Minibinder design against a DUF6673 protein from Anaerostipes

A phenylalanine lies at the heart of the site on this target, a DUF6673 domain-containing protein from Anaerostipes. Methionines and other nonpolar residues surround it, with charged and amide side chains farther out. The binder is a 77-residue helical miniprotein.

Target sequence: MSQRDDIRIWKINGQEFEFDLADADVLESMLKTFEIMDEEQKKLQKAGATVAFVRDYCNTYYRMFDNLFGPGTGDKIFGGKHNIRVCEETADDFIAFANRQVEKVNQRRNAKNQKYYPGKNQKNKSKYYGNRR

Starting binder: MSLNLFIRVALFLFQLRRELLKPRTIEELEAAFRDYMERAEEFREEGGDDDDIEEIKEEIVRIFEEEKRMLEERLAQ

The predicted pose of the binder on its target:
Amino acid sequence: MSQRDDIRIWKINGQEFEFDLADADVLESMLKTFEIMDEEQKKLQKAGATVAFVRDYCNTYYRMFDNLFGPGTGDKIFGGKHNIRVCEETADDFIAFANRQVEKVNQRRNAKNQKYYPGKNQKNKSKYYGNRR
Amino acid sequence: MSLNLFIRVALFLFQLRRELLKPRTIEELEAAFRDYMERAEEFREEGGDDDDIEEIKEEIVRIFEEEKRMLEERLAQ
């Protein structure tokens, strides 16, 4: 049966989480979460492969989802398990969800045929559009 | 760059960083790099202008060079 299609709800493992990239705080939180995760995983690469690597790598995904959705989220999603494949598949699912959210907004704009007028006072030099004031 | 494009690029670069952790050889790392450089051009279809594409590619290069340096260090030990 089709989902009700609130594009703001991410469904995973019987859990539902609200996440709306039109909200500035949500967008900023996601970008910060990615930055933190990049730093953590870089440190793990420097430490080298050990038995602890699998657990430590999976823990970066626990923290990813705790940062995105609040403390305890990783535990709800992963159930205390530290499986690399599960962690990576879950992150892929979240990224697919986020992409669908952005794509659905584009489809609504296209359906309204709301092309923007060329030559409006666009600040093309700003790469922080929507991220900074 | 539009807000939607900016978000799409952020998600794209997140995936790139995860993919660049996987290669065991420089050749595999370079293959992933070339794939992402080619995919960066696809953002033109989403409204990316020349400056946007150049910026995305510059970021892919920075990420690639950092990961390559780290992989080279691991392979040298």
């Amino acid at each position: 049966m089709s989902q009700r299609d609130d594009i703001r709800i991410w469904k995973i493992n019987g859990q539902e989480f609200e996440f709306d990239l039109a909200d500035a705080d949500v967008l900023e939180s996601m970008l910060k979460t990615f930055e933190i995760m990049d730093e953590e995983q870089k440190k793990l690469q420097k430490a080298g492969a050990t038995v602890a690597f699998v657990r430590d790598y999976c823990n970066t995904y626990y923290r990813m989802f705790d940062n995105l959705f609040g403390p305890g989220t990783g535990d709800k999603i992963f159930g205390g398990k530290h499986n690399i494949r599960v962690c990576e598949e879950t992150a892929d699912d979240f990224i697919a969800f986020a992409n669908r959210q952005v794509e659905k907004v584009n489809q609504r704009r296209n359906a309204k045929n709301q092309k923007y007028y060329p030559g409006k006072n666009q600040k093309n030099k700003s790469k922080y559009y929507g991220n900074r004031r | 760059m539009s807000l939607n494009l900016f978000i799409r690029v952020a998600l794209f670069l997140f995936q790139l960083r995860r993919e660049l952790l996987k290669p065991r050889t420089i050749e595999e790392l370079e293959a992933a790099f070339r794939d992402y450089m080619e995919r960066a051009e696809e953002f033109r279809e989403e409204g990316g202008d020349d400056d946007d594409i150049e910026e995305i590619k510059e970021e892919i290069v920075r990420i690639f060079e950092e990961e390559k340096r780290m992989l080279e260090e691991r392979l040298a030990q």

Every structure and binding effect described here is computed, and none is measured. The binder's first helix lays Leu11 and Phe14 against that phenylalanine, target Phe34, while its third helix meets target Lys42, Gln45 and Lys46. Each design makes substitutions in the reference, the best binder so far, which is initially the starting sequence.

1. For L21V+M70I, predicted affinity stays about level with the reference, which is kept. Binder Val21 retains the leucine's contacts with target Gln41 and Gln45 and adds Tyr57 as the binder resettles. On the third helix, Ile70 covers target Lys42, Gln45 and Lys46 as methionine does. Both positions appear to tolerate a different aliphatic shape.

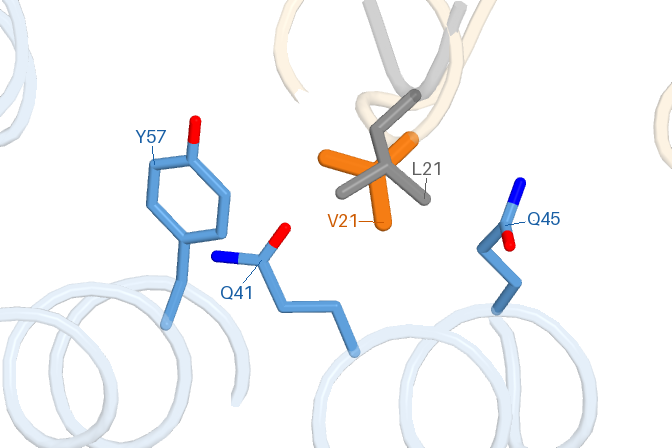
L21V near target Gln41, Gln45 and Tyr57, with the old binder laid onto the new pose, the old side chain gray, the new one orange and target residues blue. Only one of the repeated predictions is pictured each time, with dashes for its possible hydrogen bonds; the discussion ignores those that don't recur across predictions.

2. Benchmarked against the reference, F6Y+F14L+R18K+L21A ranks far lower for predicted binding. Binder Phe14 spans target Phe34, Met37, Met64 and Ile95, whereas leucine reaches neither methionine. Binder Tyr6 stays on target Leu31, Lys18 gains a salt bridge to target Asp92, and Ala21 has only a backbone hydrogen bond to target Gln45. Lost nonpolar contact may outweigh the new charge pair.

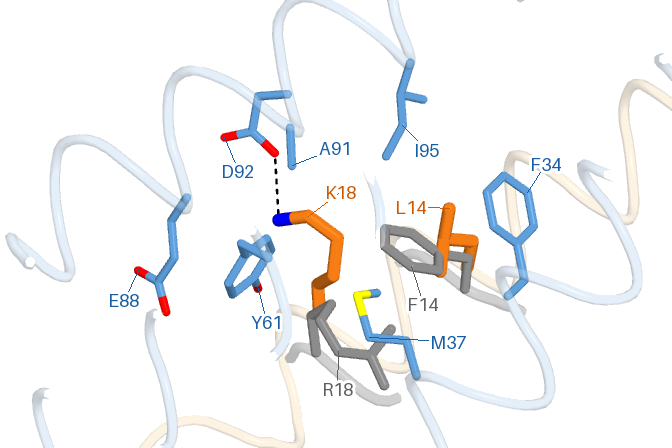
R18K and F14L with target Phe34, Met37, Asp92 and Ile95.

3. All told, L3I+R17A is predicted to bind much more weakly than the reference. Binder Ile3 sits more firmly against target Leu27 than leucine does, but Ala17 gives up the arginine's packing and salt bridge with target Asp38. Removing the long, positive side chain beside that acid is the likelier cause.

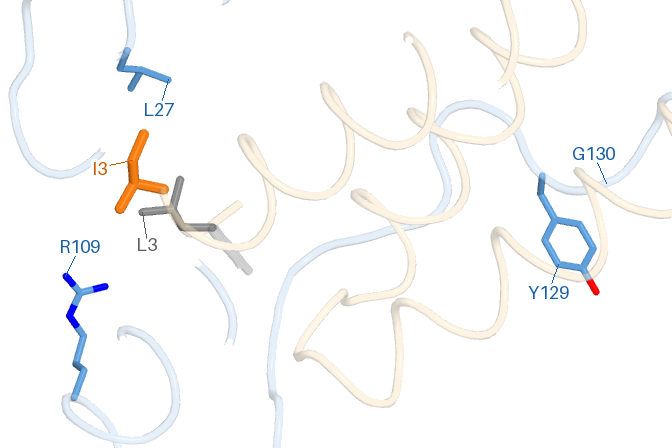
L3I with target Leu27 and Arg109.

4. For F6A+I7A+R8L+E66R, computed affinity falls steeply. The two alanines withdraw from target Leu31, Leu27 and Val102, leaving this nonpolar patch poorly covered. Binder Leu8 stays on target Val102 without the arginine's hydrogen bond to Asn99. Binder Arg66 pairs with target Asp38 but puts a positive charge beside target Lys42, the glutamate's former partner. These possible costs cannot be separated.

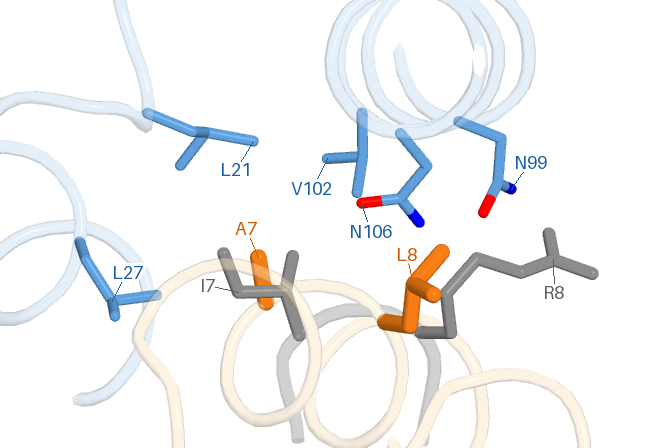
I7A and R8L with target Leu21, Leu27, Asn99 and Val102.

5. Against the reference, A10R+F14Y+R18N+K22R ranks far lower in predicted binding. Binder Tyr14 loses target Met64, and its hydroxyl may suit these nonpolar surroundings poorly. Binder Arg10 brings a charge against target Leu31, and Asn18 only grazes target Gln41 and Tyr61. New salt bridges from binder Arg22 to target Glu88 and Asp92 do not rescue the design.

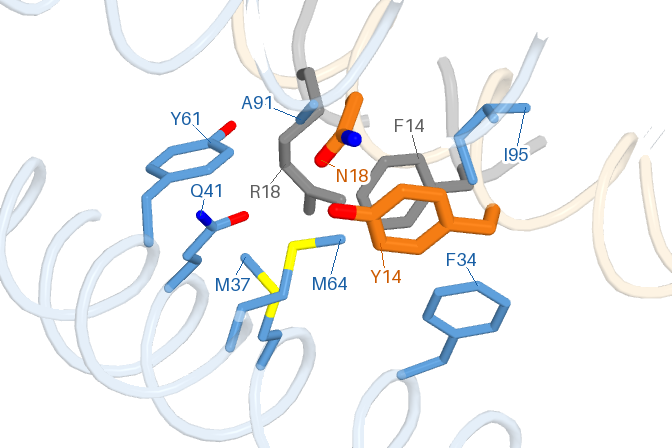
F14Y and R18N with target Phe34, Met37, Tyr61 and Met64.

6. Overall, S2R+L3A+N4A+L11Y is expected to bind far more weakly, and the binder cannot be placed reliably. In the reference, binder Leu11 nestles among target Met30, Phe34, Ile95, Ala98 and Asn99, where tyrosine may be too bulky. Alanine also cannot make the side-chain hydrogen bond from binder Asn4 to target Asn106.

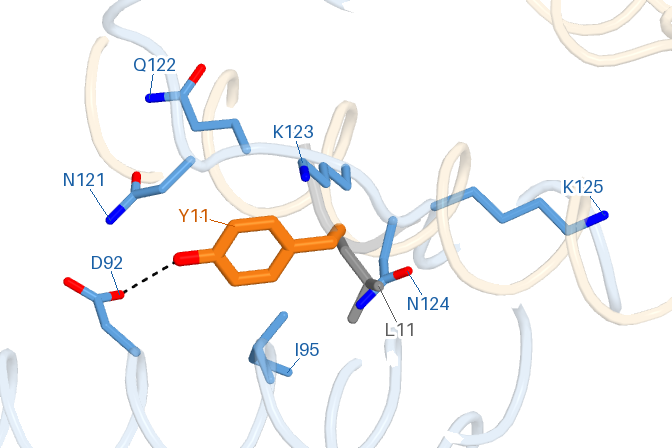
L11Y with target Asp92, Ile95 and the stretch from Asn121 to Lys125.

7. For F14M+R18H+K22N+M70E, predicted affinity drops sharply, with no dependable binding geometry. The design removes the ring at binder position 14, two positive charges on the first helix, and the methionine lying over target Lys42, Gln45 and Lys46. Losing the ring is a plausible cause, but there are no trustworthy new contacts to check.

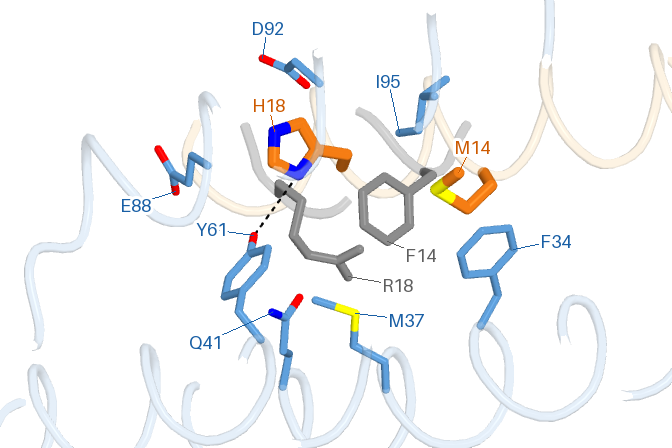
R18H and F14M with target Phe34, Met37, Tyr61 and Ile95.

8. Benchmarked against the reference, N4P+R17K+E46K+M70I ranks higher for predicted binding and becomes the new reference. Binder Pro4, near the helix start where proline is readily accommodated, rests against target Asn106 in place of a hydrogen bond. Binder Lys17 preserves the salt bridge to target Asp38, and Ile70 keeps the methionine's contacts. The charge reversal at binder position 46, on the second helix, creates a salt bridge to target Glu103. In the adjusted pose, binder Phe14 also reaches target Ala91 and binder Lys22 pairs with target Glu88. The gain belongs to the set as a whole.

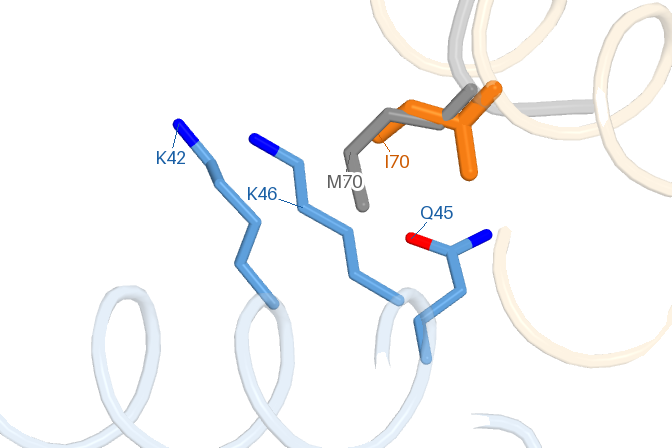
M70I with target Lys42, Gln45 and Lys46.

9. Taken together, L20Y+L21V is predicted to bind much more weakly than the new reference. Binder position 20, previously without a steady partner, now meets target Leu21, Leu27, Val102 and Val105, while binder Val21 leaves target Gln41 and Gln45 and merely brushes Leu31. This suggests a substantially repositioned helix. Valine is tolerated in design 1, so the tyrosine or the combination is suspect.

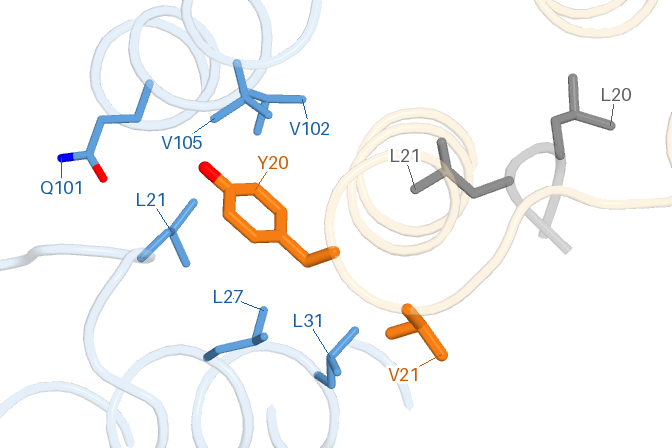
L21V and L20Y near target Leu27, Leu31, Val102 and Val105, with the old binder laid onto the new pose.

10. For R8Y+L11I, modelled affinity falls. Binder Tyr8 trades the arginine's salt bridge with target Glu103 for hydrogen bonds to the same residue. Binder Ile11 keeps target Ile95, Ala98 and Asn99 but loses Met30 and Phe34. Isoleucine branches closer to the backbone than leucine and seems not to reach across the pocket.

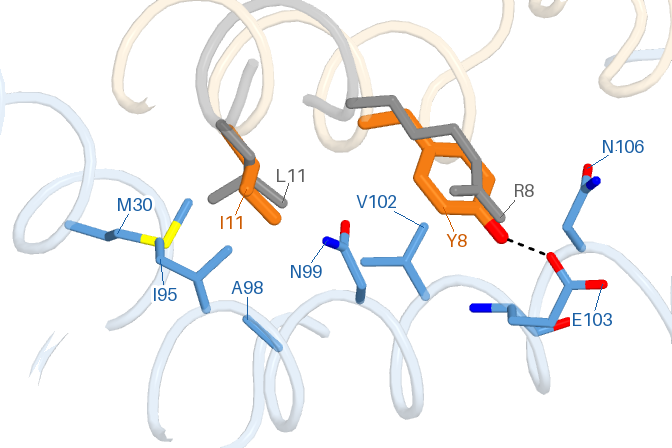
L11I and R8Y with target Met30, Ile95, Asn99 and Glu103.

11. Compared with the reference, I7M+R8Q+L11Q+D49W ranks far lower for computed binding and yields no reliable complex. Glutamine at binder position 11 offers a polar amide to a largely nonpolar pocket, probably a poor exchange. The design also replaces binder Ile7, which lies on target Leu27 and Val102, and Arg8, the partner of target Glu103. Binder Asp49 has no steady contact to lose.

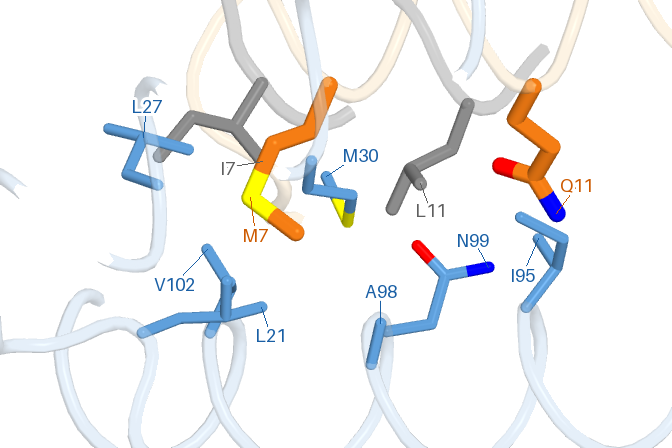
L11Q and I7M with target Leu27, Met30, Ile95 and Val102.

12. All told, S2R+I7V+R18Q+R74A is predicted to bind far more weakly. Binder Gln18 hydrogen-bonds to target Gln41 and Tyr61 but lacks the salt bridge to Asp38 that arginine makes in this reference. Binder Arg2 approaches target Arg109, a likely repulsion. The smaller binder Val7 keeps the isoleucine's partners, and Ala74 loses a faint contact with target Gln45. The altered charges may matter most.

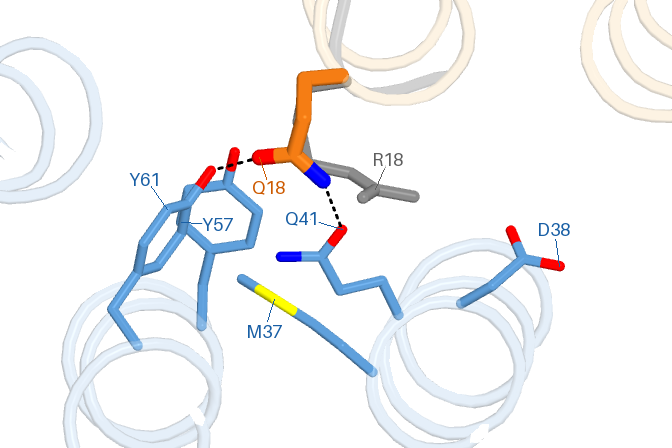
R18Q with target Asp38, Gln41 and Tyr61.

13. For F6M+K46N, predicted affinity is about unchanged, and the reference stays. Binder Met6 holds target Leu31 and adds Leu27, so a ring seems unnecessary here. Binder Asn46 loses the salt bridge to target Glu103, which is either dispensable or offset by the methionine.

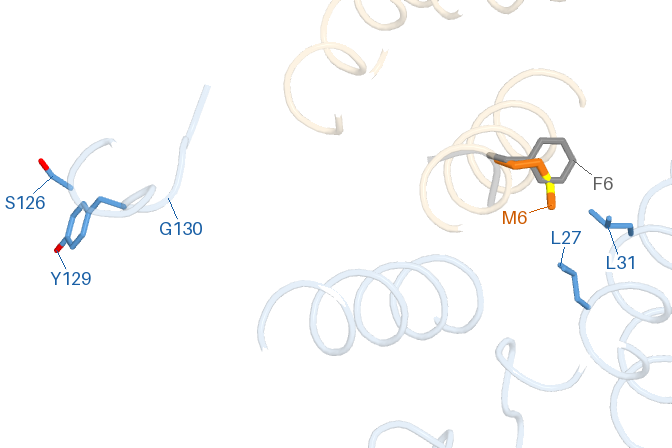
F6M with target Leu27 and Leu31.

14. Benchmarked against the reference, I7Y+R8Y+F14H+E55D ranks lower for predicted binding. The two tyrosines add hydrogen bonds to the target backbone at Leu21 and Glu103, and binder Asp55 stays clear of the interface. Binder His14 keeps target Phe34 and Ile95 but loses Met37, Met64 and Ala91. A smaller, polar ring appears to fill this site poorly, though both salt bridges to target Asp38 also disappear.

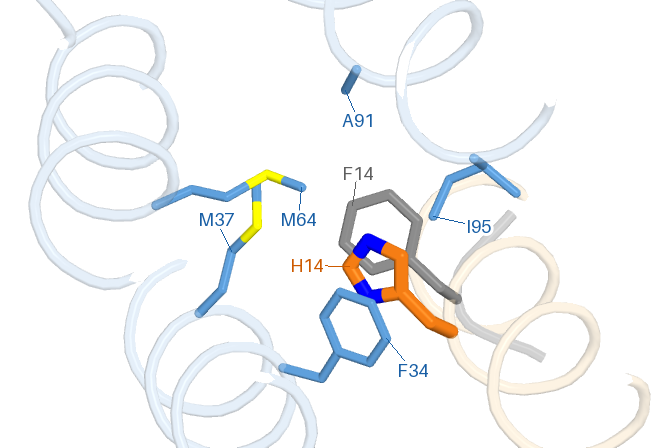
F14H with target Phe34, Met37, Met64, Ala91 and Ile95.

15. Overall, R8L+E67A is predicted to bind more strongly and becomes the reference. Binder Leu8 lies against target Asn99, Val102, Glu103 and Asn106, replacing the arginine's polar bonds with broader packing. Binder Ala67 gives up a hydrogen bond to target Gln45 but removes a negative charge that nears target Asp38 in designs 2, 5 and 12. As the binder moves, its Lys17 and Arg18 lose their salt bridges to Asp38, and Arg18 engages target Tyr61 and Asp92. Either substitution could drive the gain, which suggests that the loss in design 4 is not due to Leu8 alone.

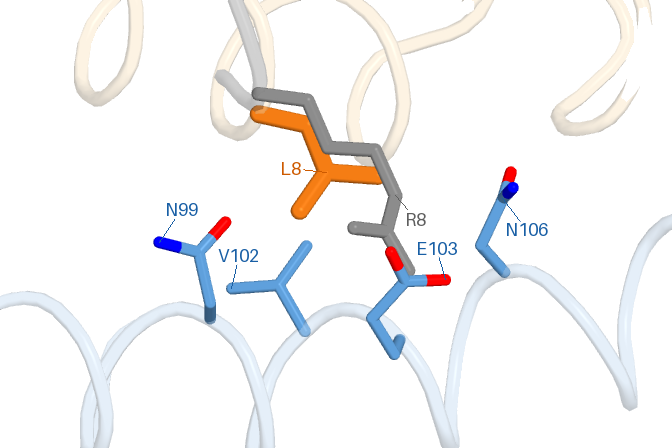
R8L with target Asn99, Val102, Glu103 and Asn106.

16. For L20Y+K22R, computed affinity falls. Binder Tyr20 finds no steady partner, and Arg22 keeps the lysine's salt bridge to target Glu88, so the substituted residues' own contacts explain little. Elsewhere, binder Arg18 swings from target Tyr61 and Asp92 back to Asp38, possibly a less favorable arrangement.

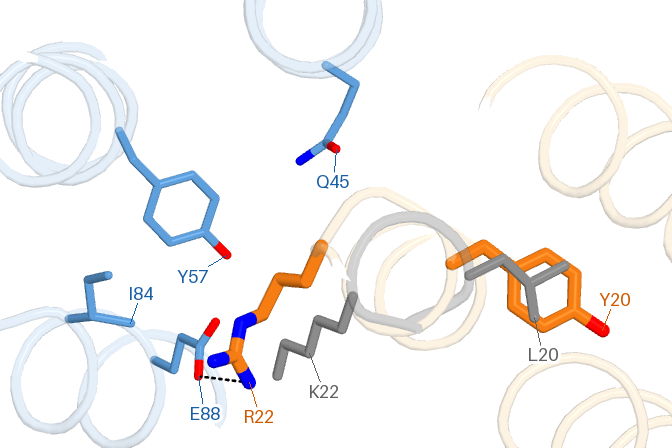
K22R and L20Y with target Gln45, Tyr57 and Glu88.

17. Against the reference, M1W+P4N+R24L+E66W ranks far lower in predicted binding, and its placement is uncertain. The substitutions remove binder Pro4 from target Asn106 and Arg109, the hydrogen bond from binder Arg24 to target Gln45, and the salt bridge from binder Glu66 to target Lys42. Nonpolar replacements probably suit that polar edge poorly. Binder Met1 has no lasting contact beforehand.

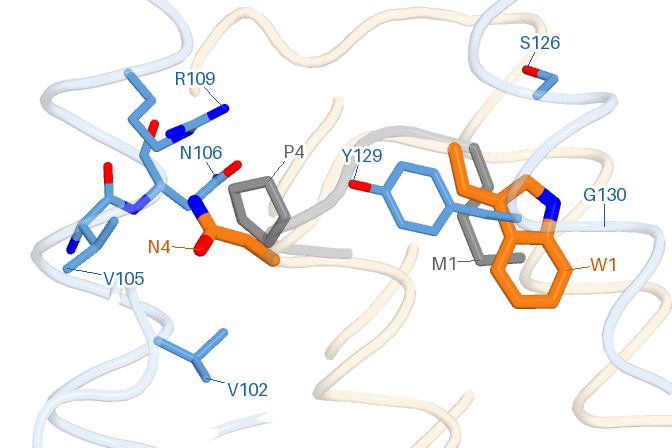
P4N and M1W with target Val102, Asn106 and Arg109.

18. All told, L8F+Q15N+E19A+R24N is expected to bind about as well as the reference, which is kept. Binder Phe8 covers target Val102, Glu103 and Asn106, missing only Asn99. The asparagines at binder positions 15 and 24 lose hydrogen bonds to target Asp92 and Gln45, respectively, and position 19 remains out of contact. Neither bond looks essential.

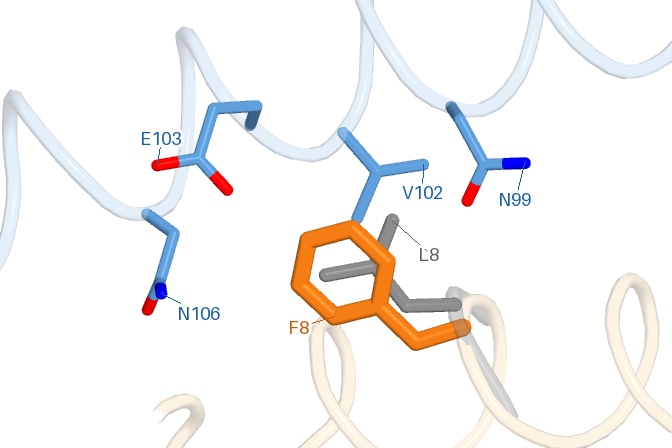
L8F with target Asn99, Val102, Glu103 and Asn106.

19. For A10Q+Q15Y+R18F+R74E, predicted affinity falls steeply, and no credible pose emerges. Phenylalanine cannot reproduce the bonds from binder Arg18 to target Tyr61 and Asp92, and R74E reverses the charge of a residue hydrogen-bonded to target Gln45. Larger residues at binder positions 10 and 15 may also crowd the interface. The individual effects remain unresolved.

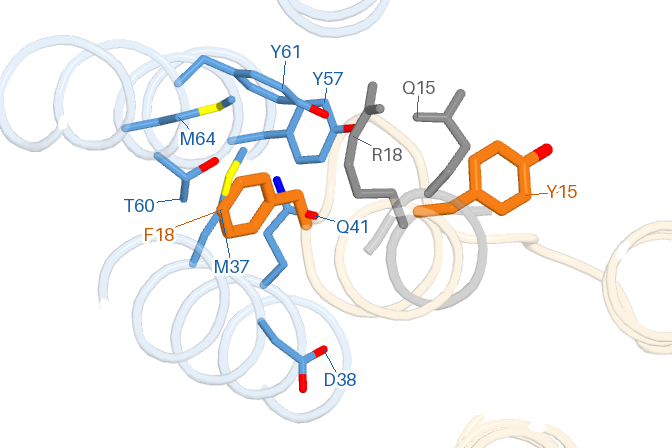
R18F and Q15Y near target Met37, Gln41 and Tyr61, with the variant laid onto the earlier design's pose.

The best design overall is design 15, which carries N4P+R8L+R17K+E46K+E67A+M70I. It is predicted to bind better than the start, with a confidently modelled interface.

Final binder: MSLPLFILVALFLFQLKRELLKPRTIEELEAAFRDYMERAEEFREKGGDDDDIEEIKEEIVRIFEEAKRILEERLAQ

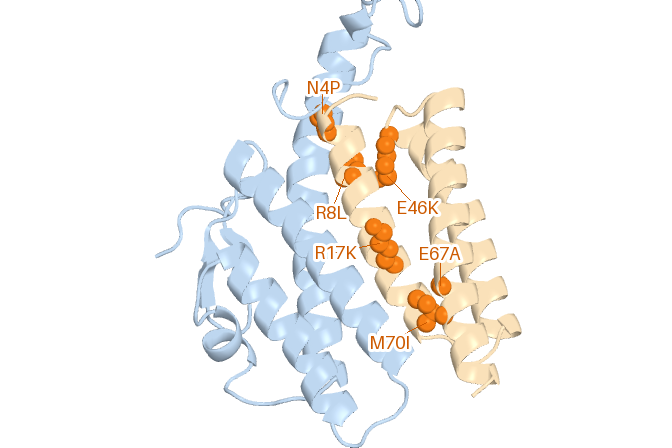
The final complex, with the target pale blue, the binder pale orange and side chains that differ from the start as orange spheres.

The predictions favor a closely fitted nonpolar face on the binder's first helix, with Leu11 and Phe14 against target Phe34, Ile95 and the nearby methionines, and Ile7 on target Leu27 and Val102. Every design that replaces one of these three ranks lower, although each contains other substitutions too. Binder position 8 accepts leucine or phenylalanine over target Val102, and position 6 accepts phenylalanine or methionine.

Around this core, the predictions favor a long positive residue at binder position 17 beside target Asp38, and arginine at 18, within reach of target Tyr61 and Asp92. Aliphatic residues at binder positions 21 and 70 cover the surface around target Gln45. Binder Glu66 complements target Lys42, and binder Arg74 hydrogen-bonds to target Gln45.

The changes to avoid, on this evidence, are smaller, more polar or differently shaped residues at binder positions 7, 11 and 14, replacement of Arg18, tyrosine at 20, and positive charges near target Lys42 or Arg109. Extra hydrogen bonds and salt bridges at the edges do not appear to compensate for lost packing in the core.